The surface that this nanobody covered on large ribosomal subunit protein bL25 was a group of strands carrying hydrophobic and polar side chains, bordered by loops and a helical region rich in lysine and arginine. All structures and binding changes described here were predicted by computation, not observed in experiments.

Target sequence: MLTLHAEIRKKTGKSSSRRLRKIYNKFPGIIYGTEKPSLHITIDHNEVINLQLNSTIYKKDLNIKLNNKKYLVKIKSIQRHPYKLKILHIDFLYSKN

Starting nanobody sequence: QVQLVESGGGLVQAGGSLRLSCAASGFTVRDYVMHWYRQAPGKEREWVAAIYSGGGGTHYADSVKGRFTISRDNAKNTVYLQMNSLKPEDTAVYYCNVFIAGDDGEGDDYWGQGTQVTVSS

Folding the sequences together gives this model.
Amino acid sequence: MLTLHAEIRKKTGKSSSRRLRKIYNKFPGIIYGTEKPSLHITIDHNEVINLQLNSTIYKKDLNIKLNNKKYLVKIKSIQRHPYKLKILHIDFLYSKN
Amino acid sequence: QVQLVESGGGLVQAGGSLRLSCAASGFTVRDYVMHWYRQAPGKEREWVAAIYSGGGGTHYADSVKGRFTISRDNAKNTVYLQMNSLKPEDTAVYYCNVFIAGDDGEGDDYWGQGTQVTVSS
């Protein structure tokens, strides 16, 4: 099962997202789908290289590792750069378990 | 350029109904995942519902499932939250939300100003 390492995203907004992508080679994502607070996260783009090569990723459960905890999720939506091979944002949904 | 404007909140008695609207400009609501969140006084903002692009369906928080319905009207570029069987626990400011990435990597989360819903017992 694929595991993505992520960090809690403390600062949001247009300027913050631009810095993530341009300076740190990271992109924002969000985990939602329960009564628990939604989690805004940052993912290193290098973690998702295999996702871009695997056409079945939308059908699979995966783990997001945050602060030594793992969250079982599915990818529900990916926003991609229109002409560069880059991911700009991912919506994750908590998997039922 | 991107703007979200919520409306339709108000004071309602328990068991009542309200319909919230989120009027969007600067993008087409059909093409994005649109969310509703809410924030009660002294609590963290919590996710309520999502409607997915391209007919990918809807998803709801457990506390509102069966009572709330998210929908969209593409002709009006507007997302709705129909709230039925309202409870005092639903009292909160409700926010519409979308993440939009631009062609050059510009973009982020966009939020409306929020609309207050107050449910009296």

Residues were numbered sequentially along each chain, without an antibody numbering scheme. Initially, the binder's CDR1 and CDR2 loops lay against strand residues that included target Y32 and D91, while CDR3 reached from target Q79 to the basic stretch between R9 and R21. Each variant was made from, and compared with, the parent sequence, meaning the best design up to that point.

## Variant 1: G107I

Predicted affinity fell with G107I in CDR3. Binder G107 had made a backbone hydrogen bond to target R21, and the variant could not be placed reliably on the target. Glycine permits backbone shapes that a branched residue resists, so isoleucine may have distorted the loop.

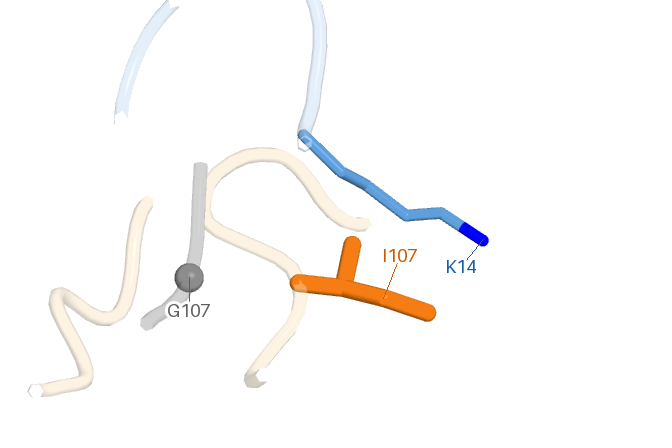
G107I near target K14, with the old side chain in gray, the new one in orange and target residues in blue. Throughout, dashed lines are the polar contacts of just the one model drawn; the discussion ignores those that don't recur across predictions.

## Variant 2: E106L/D108L

The CDR3 pair E106L/D108L was predicted to be severely damaging. Binder E106 had formed a salt bridge with target R18, and binder D108 another with target R9, along with hydrogen bonds to S17 and the backbone of G13 and K14. No dependable complex emerged, but leucine side chains can make none of these bonds, a likely reason for the loss.

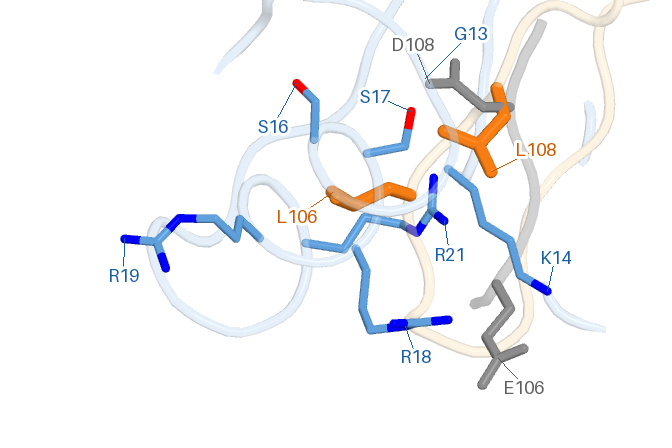
E106L/D108L overlaid on the parent's pose, near target G13, K14, S17, R18 and R21.

## Variant 3: A101E

With A101E in CDR3, predicted affinity was lower. The alanine had rested against target L88 and made a backbone hydrogen bond to target Q79. Where the glutamate would sit was uncertain, though a longer, charged side chain probably suited this close contact poorly.

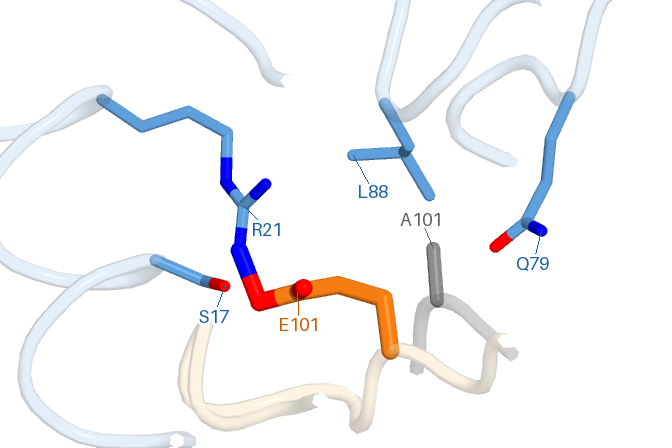
A101E among target S17, R21, Q79 and L88.

## Variant 4: D104E

The CDR3 substitution D104E was predicted to be tolerated, with no gain to carry forward. The aspartate had only grazed target K22 and H81, and the glutamate only grazed target R18. Lengthening a peripheral side chain while keeping its charge apparently mattered little.

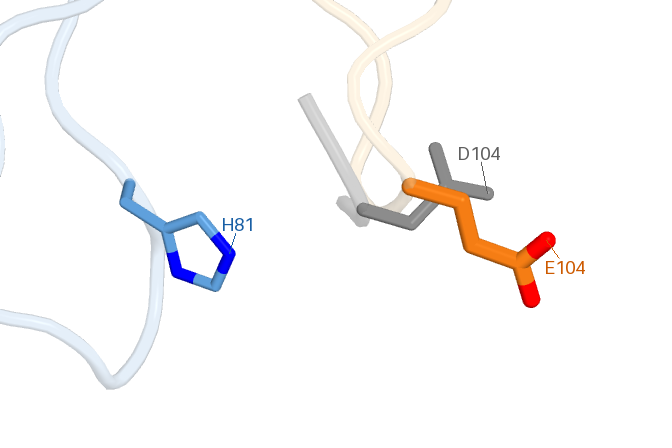
D104E beside target H81.

## Variant 5: H35M/I100L

Predicted affinity fell sharply with H35M/I100L. In CDR1, binder H35 had packed against target Y32 and hydrogen-bonded to target D91, whereas I100 in CDR3 had scarcely reached target Q79. Methionine cannot replace that hydrogen bond, which made H35M the stronger suspect, but the new geometry was unclear and neither substitution was tested alone.

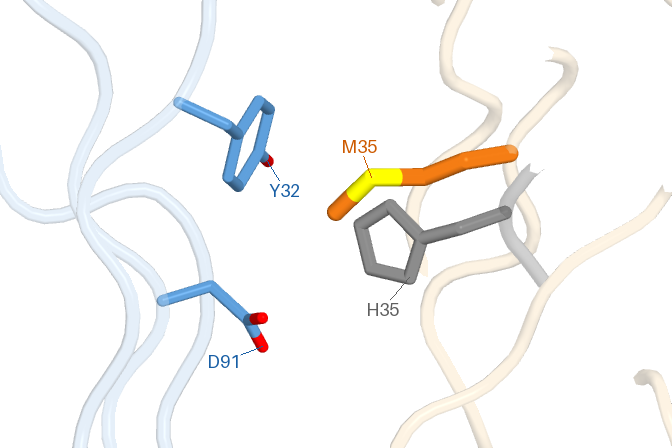
H35M with target Y32 and D91.

## Variant 6: F99L/E106G

Combining two CDR3 substitutions, F99L/E106G lowered predicted affinity. Binder F99 had lain against target P28, Q79 and H89, with a backbone hydrogen bond to Q79, and binder E106 had paired with target R18. The variant's contacts could not be assigned, and the cost may have come from losing the ring, the salt bridge or both.

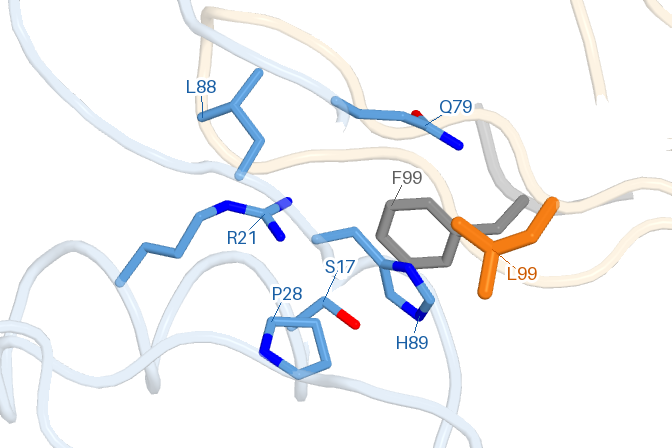
F99L near target P28, Q79, L88 and H89.

## Variant 7: A101R

Predicted affinity was much lower for A101R. A long, basic side chain replaced the methyl group beside target L88, and the binder's placement became uncertain. Since both glutamate and arginine had fared badly here, limited room seemed a better explanation than the sign of the charge.

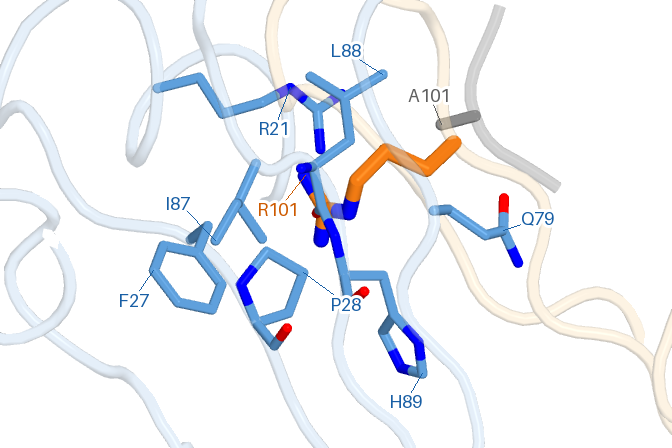
A101R superimposed on the parent's pose, among target R21, P28, Q79, L88 and H89.

## Variant 8: D104S/D108T

D104S/D108T brought a large fall in predicted affinity. Binder D104 had been marginal to the interface, while D108 had held target R9 and the nearby backbone. Although no trustworthy structure was obtained, that contrast pointed toward the loss of the D108 carboxylate.

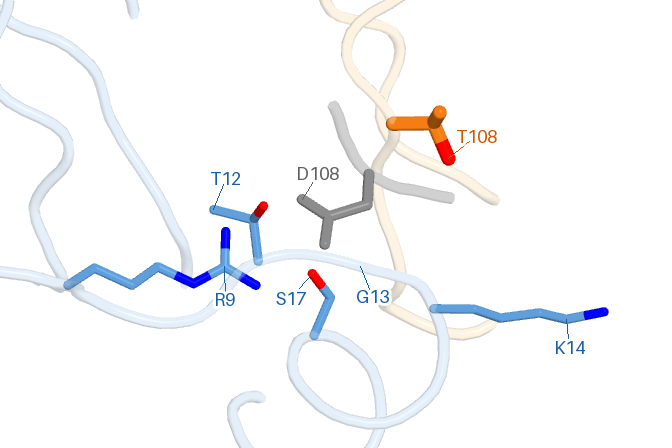
D108T near target R9, T12, G13, K14 and S17.

## Variant 9: D108P

The single substitution D108P was predicted to be highly damaging. Proline removed the charge that had paired with target R9, and the bound arrangement was left undefined. Its ring also restricts the backbone, so lost bonds and altered loop shape could not be separated.

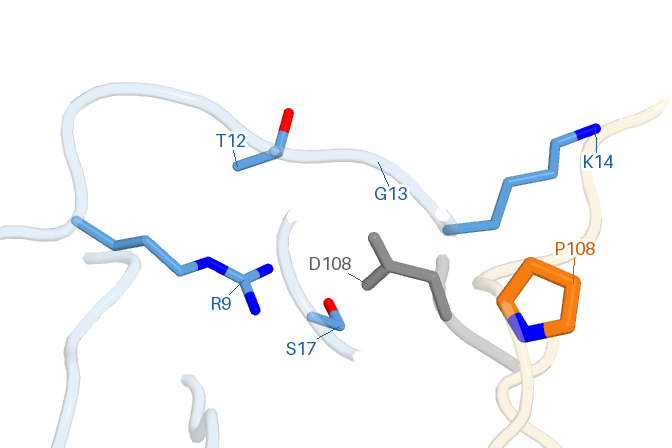
D108P beside target R9, G13, K14 and S17.

## Variant 10: Y32V/A101G

Predicted affinity was about unchanged by Y32V/A101G, and the parent sequence was retained. In CDR1, binder Y32 had packed against target Q79, but the valine found no lasting contact. Binder G101 lost the packing on target L88 yet kept the backbone hydrogen bond to Q79, consistent with a position that mainly needed to stay small. Elsewhere, binder D62 gained a salt bridge with target K96 and binder D108 lost its contacts with target G13, so gains and losses may have balanced.

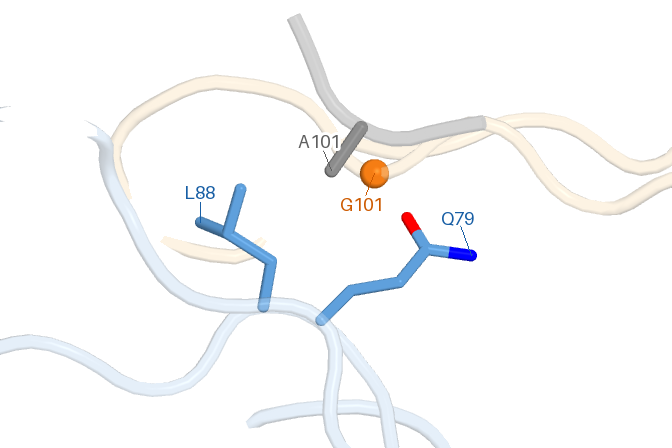
A101G with target Q79 and L88.

## Variant 11: Y32E/G105L

For Y32E/G105L, predicted affinity fell steeply. Binder Y32 had leaned on target Q79, and G105 in CDR3 had made a backbone hydrogen bond to target R21. The preceding variant had tolerated losing the tyrosine, so leucine may have crowded or reshaped CDR3. Without a reliable complex, however, the new charge at binder position 32 remained a possible cause.

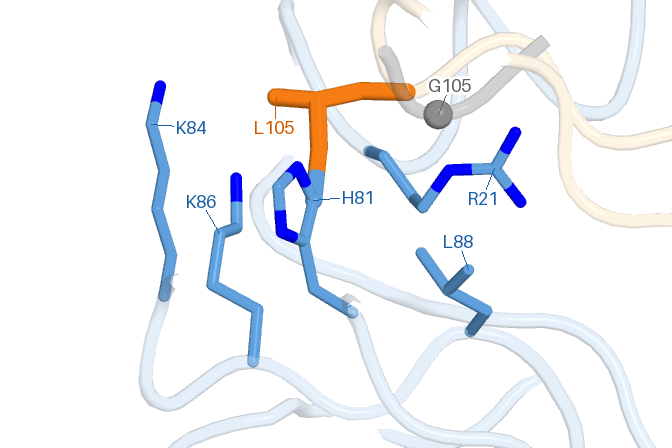
G105L among target R21, H81, K84, K86 and L88.

## Variant 12: A50I

A50I, in CDR2, was predicted to be strongly damaging. The alanine had packed against target Y32, a ring also contacted by binder H35, W47 and Y52. The isoleucine could not be positioned with confidence, and its extra bulk probably overfilled this cluster.

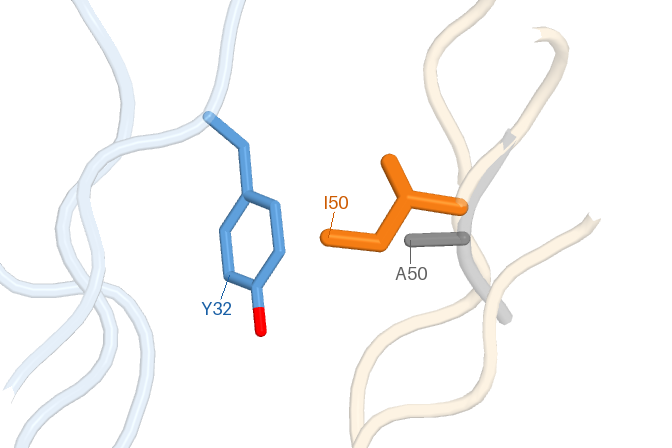
A50I next to target Y32.

## Variant 13: V33H/D103W

Predicted affinity was far lower with V33H/D103W. V33 in CDR1 had sat against target D91, and D103 in CDR3 had brushed target H81 and P82. Both substitutions introduced larger rings, so crowding at either site was plausible, but the model was too uncertain to locate the problem.

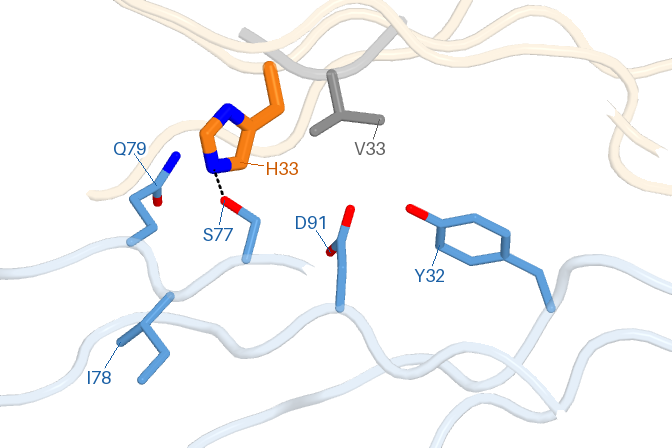
V33H near target Y32, S77, Q79 and D91.

## Variant 14: D108T

On its own, D108T greatly lowered predicted affinity. It was therefore enough to produce a large loss without D104S. The new contacts were unresolved, but a neutral hydroxyl presumably could not stand in for a carboxylate that paired with target R9 while accepting hydrogen bonds nearby.

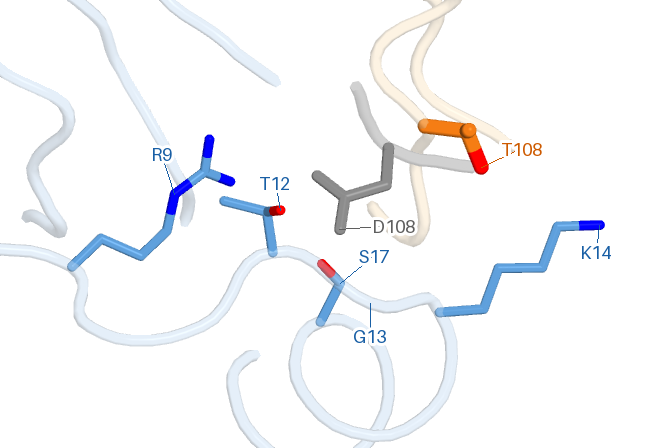
D108T with target R9, G13, K14 and S17.

## Variant 15: Y32F/I100D

Predicted affinity rose greatly with Y32F/I100D, which became the parent sequence. Binder F32 packed against target Q79 as the tyrosine had, and binder D100, like the isoleucine, hardly met that residue. Elsewhere, binder Y110 gained packing against target K14. These contacts did not explain so large a gain. Aspartate may have influenced the shape of CDR3 or complemented the basic surface, but neither substitution could be credited separately.

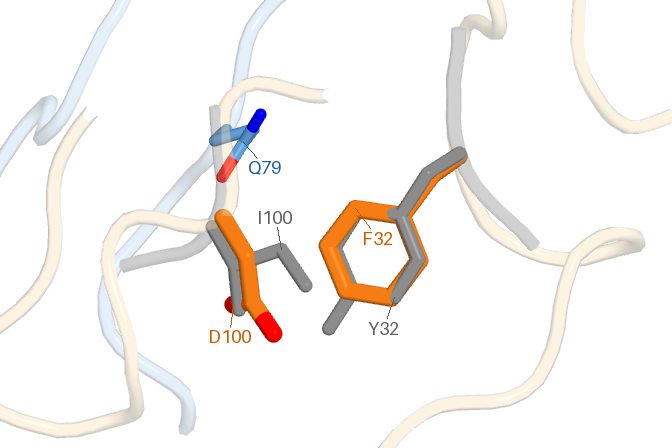
Y32F/I100D beside target Q79.

## Variant 16: Y110N

Y110N, in CDR3, was predicted to be tolerated but was not carried forward. The tyrosine's packing against target K14 disappeared, and the asparagine found no consistent partner. That contact was thus unlikely to have driven the preceding gain.

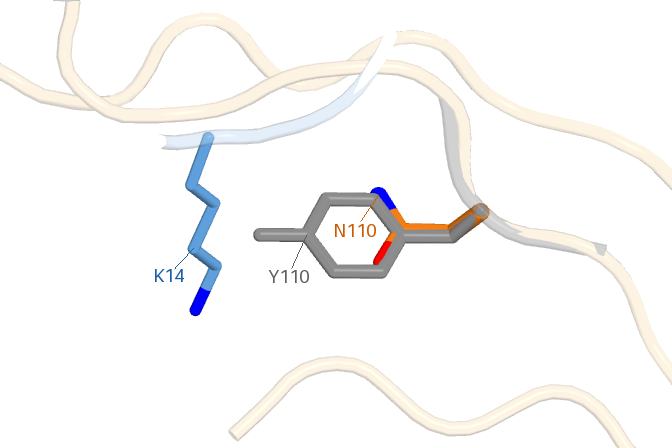
Y110N near target K14.

## Variant 17: D109R

The CDR3 charge reversal D109R was predicted to be advantageous and joined the parent sequence. The aspartate had only skimmed target H40, whereas the arginine packed against target I30 and hydrogen-bonded to target H89. Binder framework residue Y37 also gained packing and a hydrogen bond with target S38. Arginine's long stem and hydrogen-bonding tip appeared to suit this mixed hydrophobic and polar part of the strands.

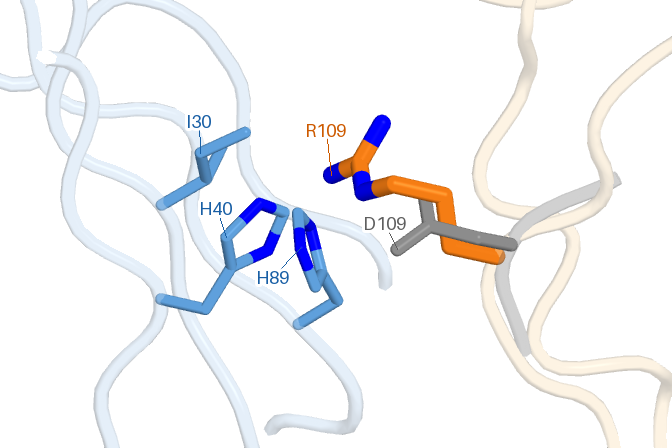
D109R with target I30, H40 and H89.

## Variant 18: D108N

Predicted affinity fell heavily with D108N. In the parent sequence, D108 had still formed its salt bridge with target R9 and its hydrogen bond to the backbone of target G13. The variant had no well-defined placement. Because asparagine is nearly the same size as aspartate but neutral, this was the clearest suggestion that the negative charge itself mattered.

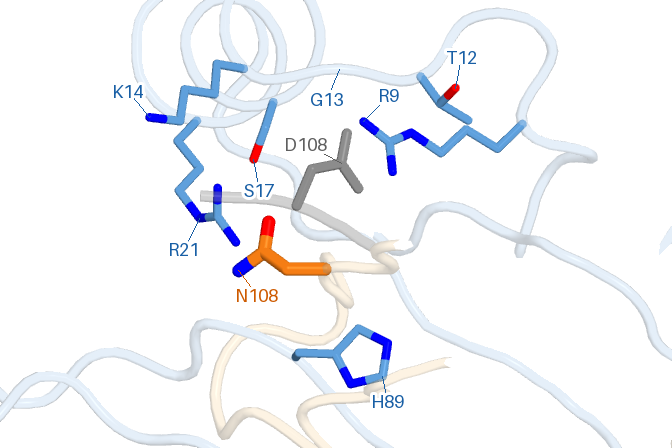
D108N laid onto the parent's pose, near target R9, G13, K14 and S17.

## Variant 19: H35K/R109V

H35K/R109V gave a much lower predicted affinity. It removed both the histidine that had engaged target Y32 and D91 and the arginine that had reached target I30 and H89. Lysine lacks the flat ring and valine lacks the reach and polar tip, so either could have contributed, and no dependable structure distinguished them.

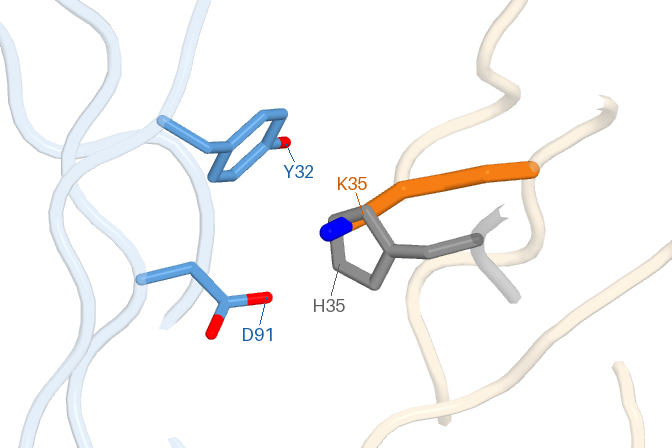
H35K beside target Y32 and D91.

## The resulting design and the target's preferences

The best design was variant 17, carrying Y32F/I100D/D109R, with a confidently modelled interface and a predicted affinity far higher than that of the starting nanobody.

Final sequence: QVQLVESGGGLVQAGGSLRLSCAASGFTVRDFVMHWYRQAPGKEREWVAAIYSGGGGTHYADSVKGRFTISRDNAKNTVYLQMNSLKPEDTAVYYCNVFDAGDDGEGDRYWGQGTQVTVSS

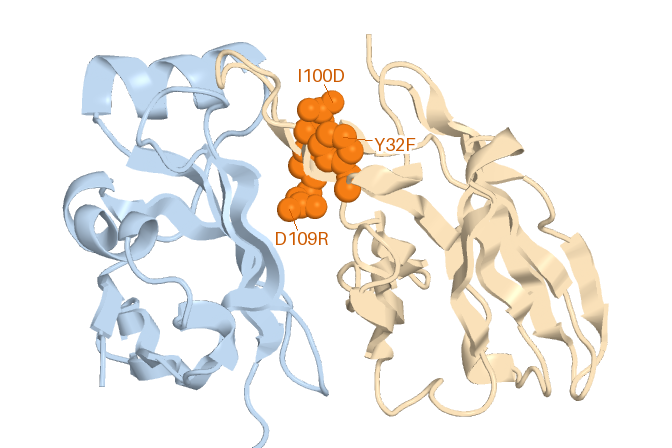
The whole final complex, with the target in pale blue, the binder in pale orange and the side chains changed by Y32F/I100D/D109R as orange spheres.

At the target's basic edge, the predictions most clearly favored aspartate at binder position 108, facing target R9 and G13. Every variant that replaced it suffered a large predicted loss. They also favored glycine over isoleucine at binder 107, which finally made a backbone hydrogen bond to target S17. Keeping binder G105 and E106 opposite target R21 and R18 looked prudent, though these were changed only in pairs with other positions.

On the strands, the predictions favored arginine at binder 109, reaching target I30 and H89, and the binder combination of F32 and D100 near target Q79. Paired substitutions gave more tentative support to the binder's compact V33 against target D91, its hydrogen-bonding H35 ring at target Y32 and D91, and its aromatic F99 against target P28 and H89.

Binder positions 104 and 110 accepted the single substitutions tried. The changes that the predictions most clearly disfavored were removing the charge at binder 108 and placing larger side chains at binder 50, 101 and 107, where small residues appeared to allow a close fit.